Target, peptide methionine sulfoxide reductase MsrB: MSRDEPRFDPERDEEWRSRLTPLQYHVTREGGTERPGTGSLNMEDRDGDYFCICCGNLLFTSQMKYDSGCGWPAFHTEHPEAGIRRLEDTSHGMVRVEVRCKDCDAHLGHVFDDGPLSLGGERYCINSASLDFVPEASQ

Starting nanobody: EVKLVESGGGLVQPGGSLRLSCAASGSISDISFTGWYRQTPGKQRDLVADIDSDGEIYYGDSVKGRFTISRDNTKNTVYLQMNSLKPEDTAVYYCYGADLDLRFYWGQGTQVTVSS

Predicted structure:
Amino acid sequence: MSRDEPRFDPERDEEWRSRLTPLQYHVTREGGTERPGTGSLNMEDRDGDYFCICCGNLLFTSQMKYDSGCGWPAFHTEHPEAGIRRLEDTSHGMVRVEVRCKDCDAHLGHVFDDGPLSLGGERYCINSASLDFVPEASQ
Amino acid sequence: EVKLVESGGGLVQPGGSLRLSCAASGSISDISFTGWYRQTPGKQRDLVADIDSDGEIYYGDSVKGRFTISRDNTKNTVYLQMNSLKPEDTAVYYCYGADLDLRFYWGQGTQVTVSS
């Protein structure tokens, strides 16, 4: 079966272009990857929740975040209601699994099978620019 | 397995120059980013400069205009030319690479000291 493609919506895209920083737009709407180690959420360790920067879908909680030693935020699982879509990505001559937000099709990052086995064996490697972190203390 | 070996660090006077080199062995053609971080004691590593697989270059704000990164693909080597060095540039400089699986590879680091 063909891979489902979300429909381009010019009104949503205009809102995103006006609200998102150029980096956030590039990552979420154009499939970019932020430079390793530059993401504002790499070292974020407060209790709280991680939402899609584009549409506000709840994607991860702080309990799912772990220190993978890589240059991007890492999560071992997604929030049960996140519904993150997984797509085969054959760009750059190898097969990876891209992850996208189910509601707005924002590019989030990739999921790999080299995560901690005690936590399920997966590593969601997620761009900080695709996430909006809301600390528990401000909720 | 990719191995990264830095060279070129040392002691230099303020206003001086150094050129760092990072030689890579193994399959470097699968690298999505390569470049340099630096770290001072008690602080997190800061991205200094890097080059992505498309040749796009980034410089940190504190080094822009003074440092130049370049890559020689025939030697699998990335260089950091550091001009107009300041005491605040004193740090351990780490070569790094990130592969297409977004895993990091670090060198062992080379000390750069700018004496005041």

The site on the target comprised strand residues R96, G109, H110, F112, R123 and C125, together with loop residues T33–P36, T38, G69–W72, H92, M94, V95 and D114. All structures and binding effects described here were computed, not measured. Numbering is sequential along each chain, without an antibody scheme, and residues belong to the nanobody unless assigned to the target. Each candidate was made from, and compared with, the working design, initially the starting nanobody.

The first candidate combined D52Y in CDR2 with L102F in CDR3. The starting nanobody could not be placed reliably on the target, so neither old residue had assignable contacts. The candidate ranked lower and was dropped. Its placement was also uncertain, leaving no structural explanation.

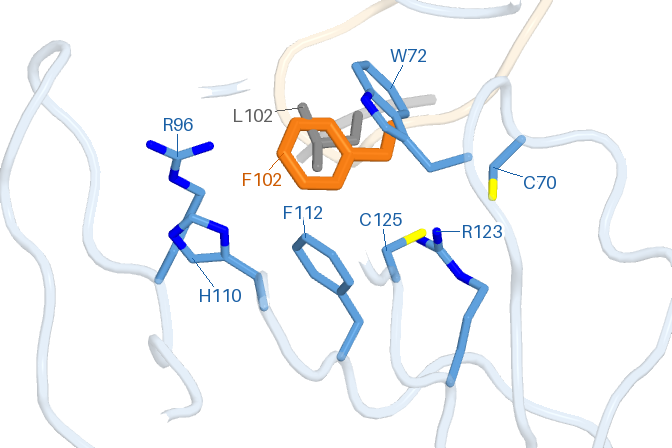
L102F near target W72, H110 and F112, with the old side chain gray, the new one orange and target residues blue, as in all close-ups. Here and below, any dashes link polar atoms that lie close in one sampled model; the text goes by what most predictions agree on, which may be fewer bonds.

L100F and D101F replaced adjacent CDR3 residues, again without known contacts. Predicted binding was improved, and this became the working design. In the now well-defined complex, F100 lay against target H92, M94 and R96, and F101 against target M94 and F112. Their backbones hydrogen-bonded to target R96 and R123, respectively. The rings probably anchored the loop by covering nonpolar surface around the methionine, although their contributions were not separated.

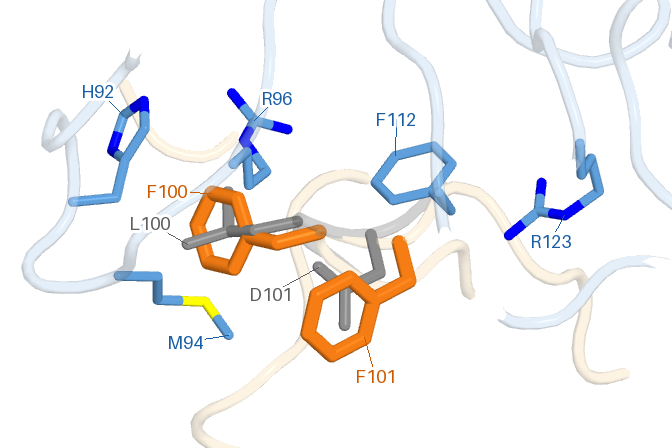
L100F and D101F with target H92, M94, R96, F112 and R123.

Next came S32L in CDR1 with L102K and F104M in CDR3. S32 had no persistent contact, L102 touched target W72, F112 and C125, and F104 touched target P36, C70 and G71. Computed binding went up sharply, and all three were kept. K102 retained the leucine's contacts and added a hydrogen bond to target H110, suggesting that a long chain with a polar tip suited this spot. M104 touched only target P36, and L32 grazed target T33. D30 and F33 gained contacts with target M94 and E34, respectively. No single mutation could be credited.

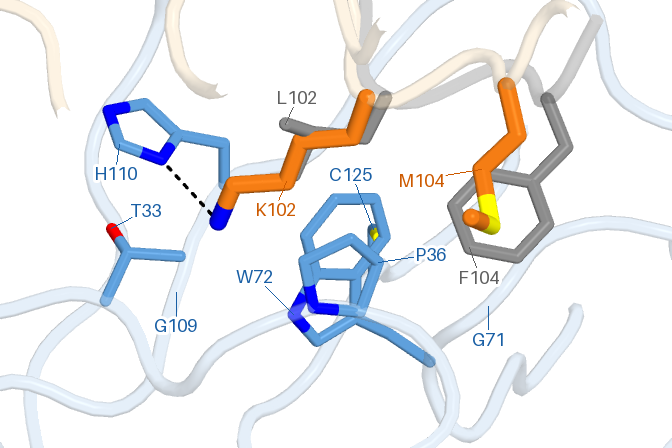
L102K and F104M with target P36, G71, W72, H110 and C125.

D30I, A98V and F101G altered residues that touched target M94 (D30 and F101), W72 (A98) and F112 (F101). The modelled interaction got weaker, and the candidate was discarded. G101 kept the backbone hydrogen bond but lost the ring's packing, a plausible cause. V98 additionally reached target P36, I30 only brushed target H92, and F33 lost target T33 and E34.

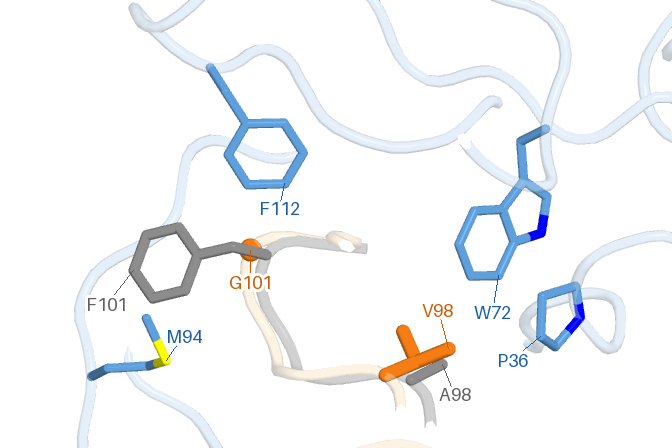
F101G and A98V with target P36, W72, M94 and F112.

D30H, F33S and K102Y were tested together. D30 lay beside target M94, F33 in CDR1 spanned target T33–P36 and W72, and K102 held the hydrogen bond to target H110. Predicted binding was essentially unchanged, so the working design stayed. H30 still met target M94, while S33 barely reached target P36. Y102 preserved the hydrogen bond and added packing against target T33 and H110, which may have offset the loss of the F33 ring.

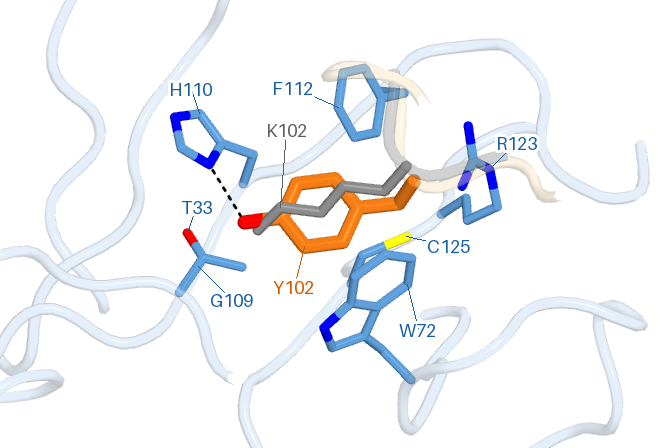
K102Y with target T33, W72, H110, F112 and C125.

Another candidate carried F33D, D50W and F100Q. F33 covered the loop around target P36, D50 in CDR2 formed a salt bridge with target R35, and F100 rested on target H92, M94 and R96. Predicted affinity was much lower, and none was kept. The complex was no longer reliably modelled. Removing two packed rings and a charge pair at once probably left too little to hold it.

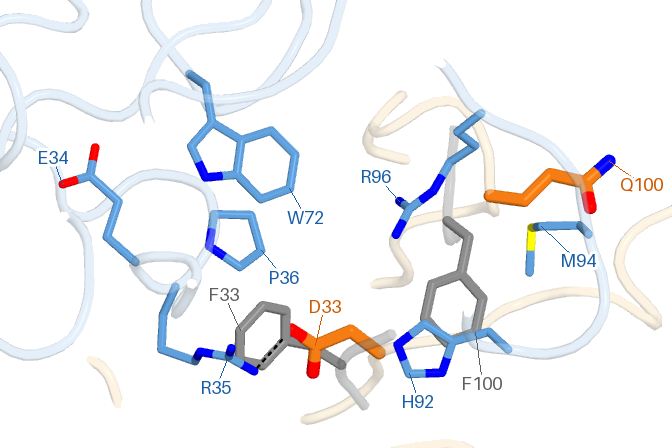
F100Q and F33D with target R35, P36, W72, H92, M94 and R96.

Y58G, A98P and F100N replaced the CDR2 tyrosine against target R35, the alanine against target W72 and the ring beside target M94. This candidate ranked far lower and was rejected. It too lacked a dependable binding position. Lost aromatic packing may have been responsible, and proline could also have distorted CDR3.

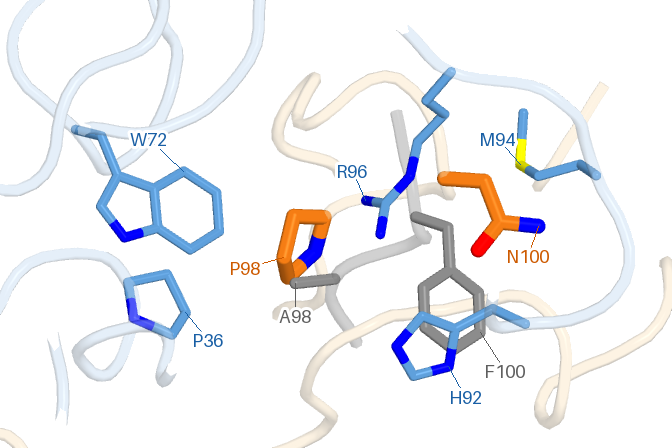
F100N and A98P with target P36, W72, H92, M94 and R96.

F33V and F100M changed the rings beside target P36 and M94, and were joined by E56K at a CDR2 residue that grazed target R35. Computed binding went down steeply, leaving the working design in place. V33 and K56 only skimmed target R35. M100 kept the backbone hydrogen bond but no longer packed against target R96. Despite some contacts gained elsewhere, hydrophobic character alone apparently did not replace the broad rings, and a lysine near arginine may have added repulsion.

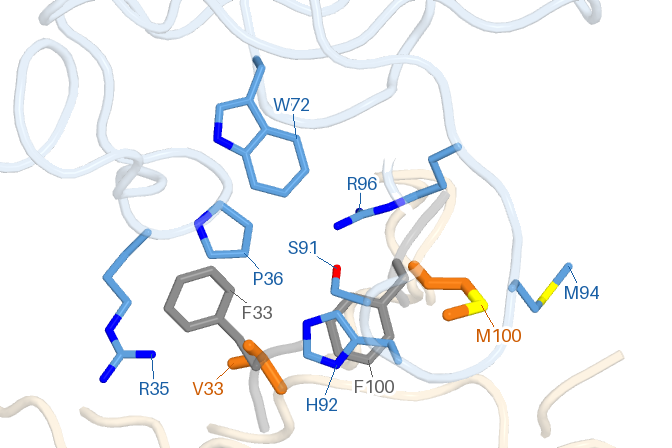
F100M and F33V with target R35, P36, W72, H92, M94 and R96.

L32Q, S53H and I57L involved CDR1 and CDR2 residues in marginal contact with target T33, H92 and R35, respectively. The ranking hardly moved, and the mutations were not retained. Each replacement remained just as peripheral, which probably explained the tolerance. D30 lost target M94, F33 lost target E34, and K102 came near the like-charged target R96, without evident net cost.

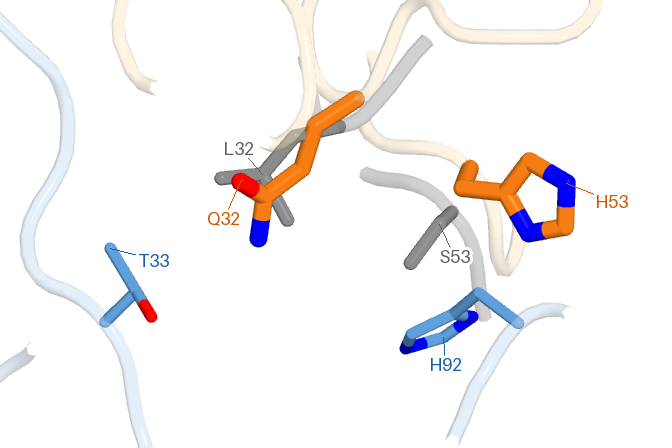
S53H and L32Q with target T33 and H92.

L32K, F100W and K102R changed the residue grazing target T33, the ring against target H92, M94 and R96, and the hydrogen-bond partner of target H110. Predicted binding was reduced, and the candidate was set aside. K32 stayed peripheral, W100 lost its packing against target R96, and R102 bonded to the backbone of target C125 instead of H110. These chemically conservative CDR3 replacements may have fitted less well because of their shape.

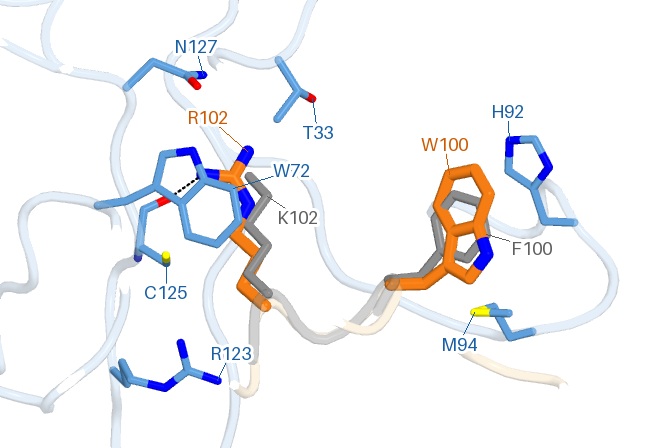
K102R and F100W with target W72, H92, M94 and C125.

D54H, at a CDR2 position without steady contact, was paired with M104Q, where methionine touched target P36. The modelled interaction became weaker, and neither was adopted. H54 made no lasting contact either. Q104 kept target P36, reached target C70 and hydrogen-bonded to the backbone of target G71, so the contacts did not explain the decline. The cost of stripping water from an amide was one possibility.

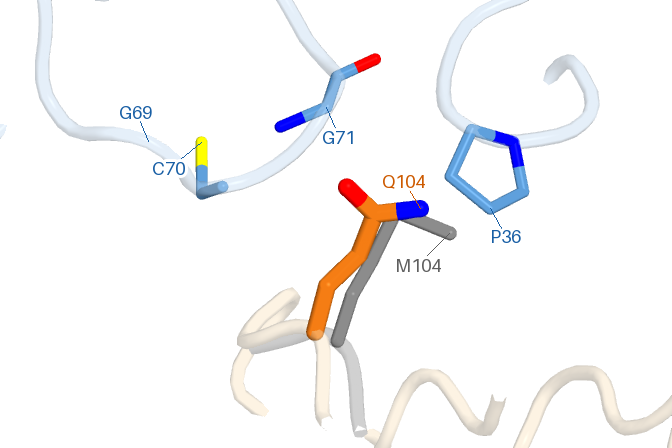
M104Q with target P36, C70 and G71.

D30G, I57L and Y96L followed. D30 touched target M94, I57 grazed target R35, and Y96, at the base of CDR3, lay against target P36. Predicted affinity was higher, making this the working design. All three positions had less contact afterward, but framework L47 gained target T38 and M104 gained target G71. Trimming side chains may have let the nanobody settle differently, though the responsible mutation was not identified.

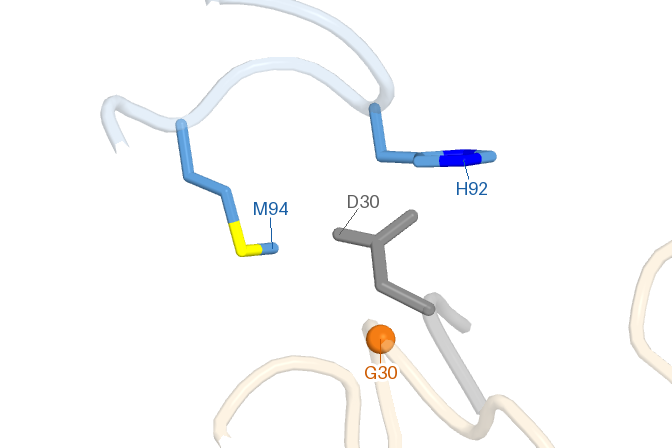
D30G with target H92 and M94.

F100Y and F101G altered both rings flanking target M94, the second of which also touched target F112. The candidate ranked lower and was not pursued. Y100 kept its predecessor's contacts and added a hydrogen bond to target H92, whereas G101 retained only its backbone bond. R103 gained a salt bridge with target D114 but approached the positive target R123. As with the earlier F101G candidate, the missing ring was the likeliest cause.

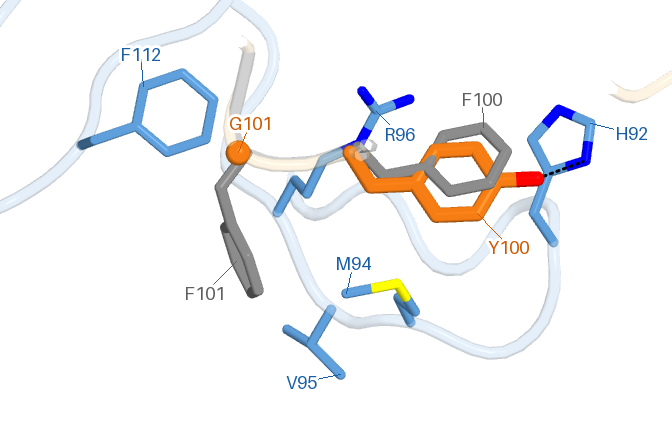
F100Y and F101G with target H92, M94, R96 and F112.

In CDR2, D52M and Y58D replaced residues that respectively grazed and lay against target R35. Computed binding stayed about level, and the working design was unchanged. M52 now leaned on that arginine while D58 scarcely reached it, and E56 gained a salt bridge and a backbone hydrogen bond to it. These gains may have balanced the missing tyrosine and the loss of F33 contacts with target T33, E34 and W72.

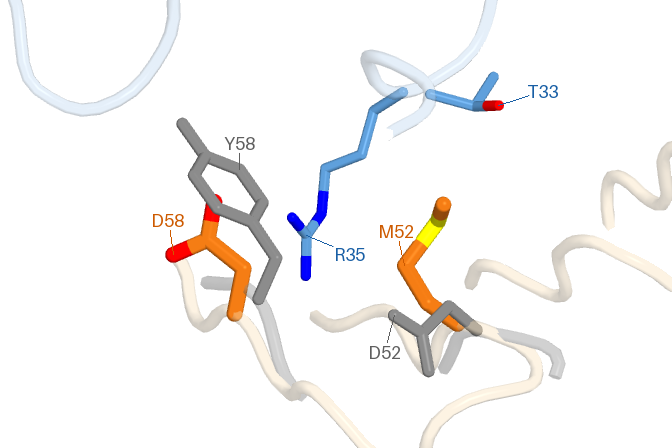
D52M and Y58D with target T33 and R35.

S53T, Y58E and F100Q changed a serine at the edge of target H92, the tyrosine on target R35 and the ring on target H92, M94 and R96. Predicted binding was reduced, so the candidate was dropped. T53 and E58 had the same partners as before. Q100 kept its backbone bond but packed against target M94 alone, and K102 lost a backbone hydrogen bond to target R123. Poorer coverage at position 100 was a likely contributor.

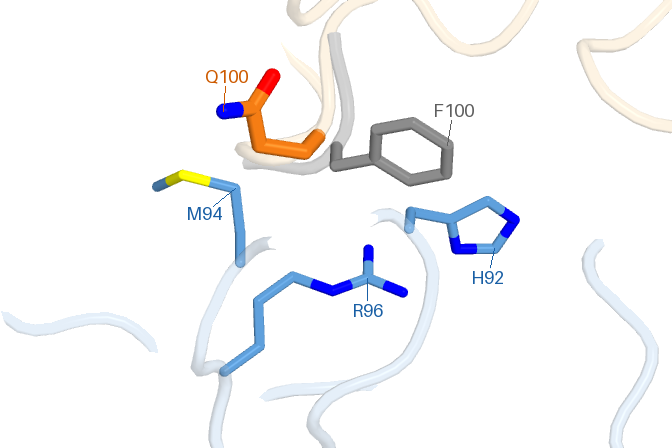
F100Q with target H92, M94 and R96.

I31L, at a CDR1 position with no stable contact, accompanied M104L, where methionine now touched target P36, C70 and G71. The modelled interaction got stronger, and both were carried forward. L31 remained out of steady contact, while L104 kept all three partners and added target W72. The branched, nonpolar side chain probably filled this spot better, although an indirect effect of I31L could not be excluded.

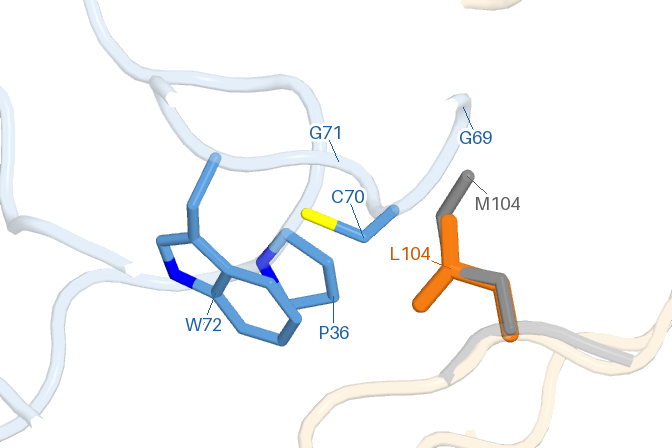
M104L with target P36, C70, G71 and W72.

Y58D and F100S removed the rings against target R35 and against target H92, M94 and R96. Computed binding went down, and the working design was retained. D58 formed a salt bridge with target R35, which D52 now also touched and L47 no longer did. S100 kept its backbone bond but packed only against target M94. Since Y58D had appeared in a neutral candidate, F100S was the more likely cause.

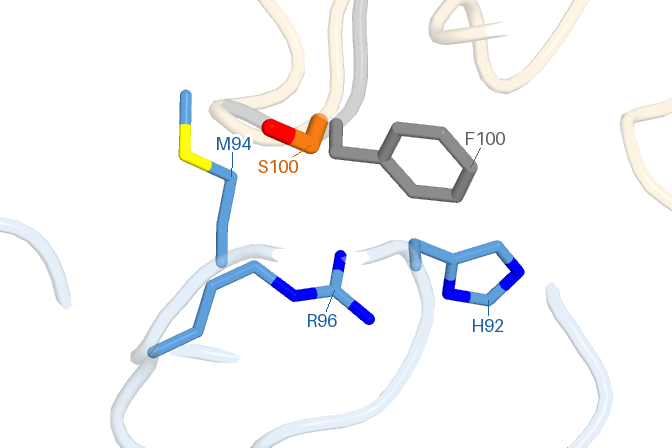
F100S with target H92, M94 and R96.

The best design overall carried D30G, I31L, S32L, I57L, Y96L, L100F, D101F, L102K and F104L. It ranked far higher than the starting nanobody, and its interface was predicted with confidence.

Final nanobody: EVKLVESGGGLVQPGGSLRLSCAASGSISGLLFTGWYRQTPGKQRDLVADIDSDGELYYGDSVKGRFTISRDNTKNTVYLQMNSLKPEDTAVYYCLGADFFKRLYWGQGTQVTVSS

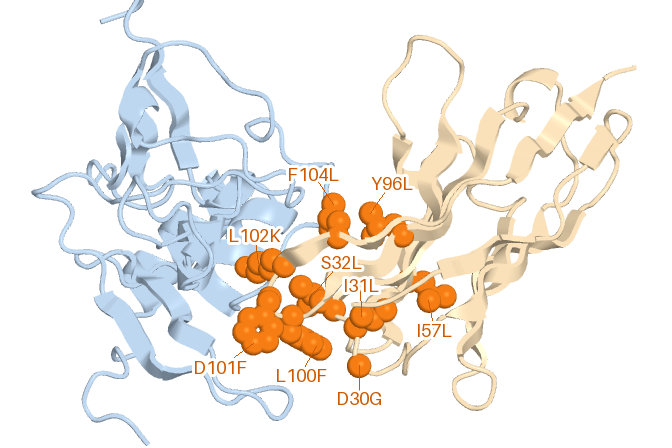
The final complex, with the target pale blue, the nanobody pale orange and side chains differing from the start shown as orange spheres.

The predictions favored an interface centered on CDR3. Phenylalanines at 100 and 101 covered target H92, M94, R96 and F112, with backbone hydrogen bonds to target R96 and R123. Position 102 suited a side chain able to lie along target W72, F112 and C125 while hydrogen-bonding to target H110, as lysine did and tyrosine also could. Position 104 favored a nonpolar residue, preferably leucine, against target P36, C70, G71 and W72.

Outside CDR3, F33 covered target T33, R35, P36 and W72, and framework Y37 hydrogen-bonded to the backbone of target P36. Target R35 was held by the negative charge of D50 and by packing from L47 and Y58, with position 58 appearing replaceable. Peripheral positions such as 32, 53 and 57 seemed tolerant.

Because mutations always came in groups, individual preferences remained inferences. The predictions argued against replacing F100, removing the ring at 101, shrinking F33 without compensation, or placing arginine at 102 or glutamine at 104. Added hydrogen bonds and salt bridges did not reliably make up for lost aromatic packing.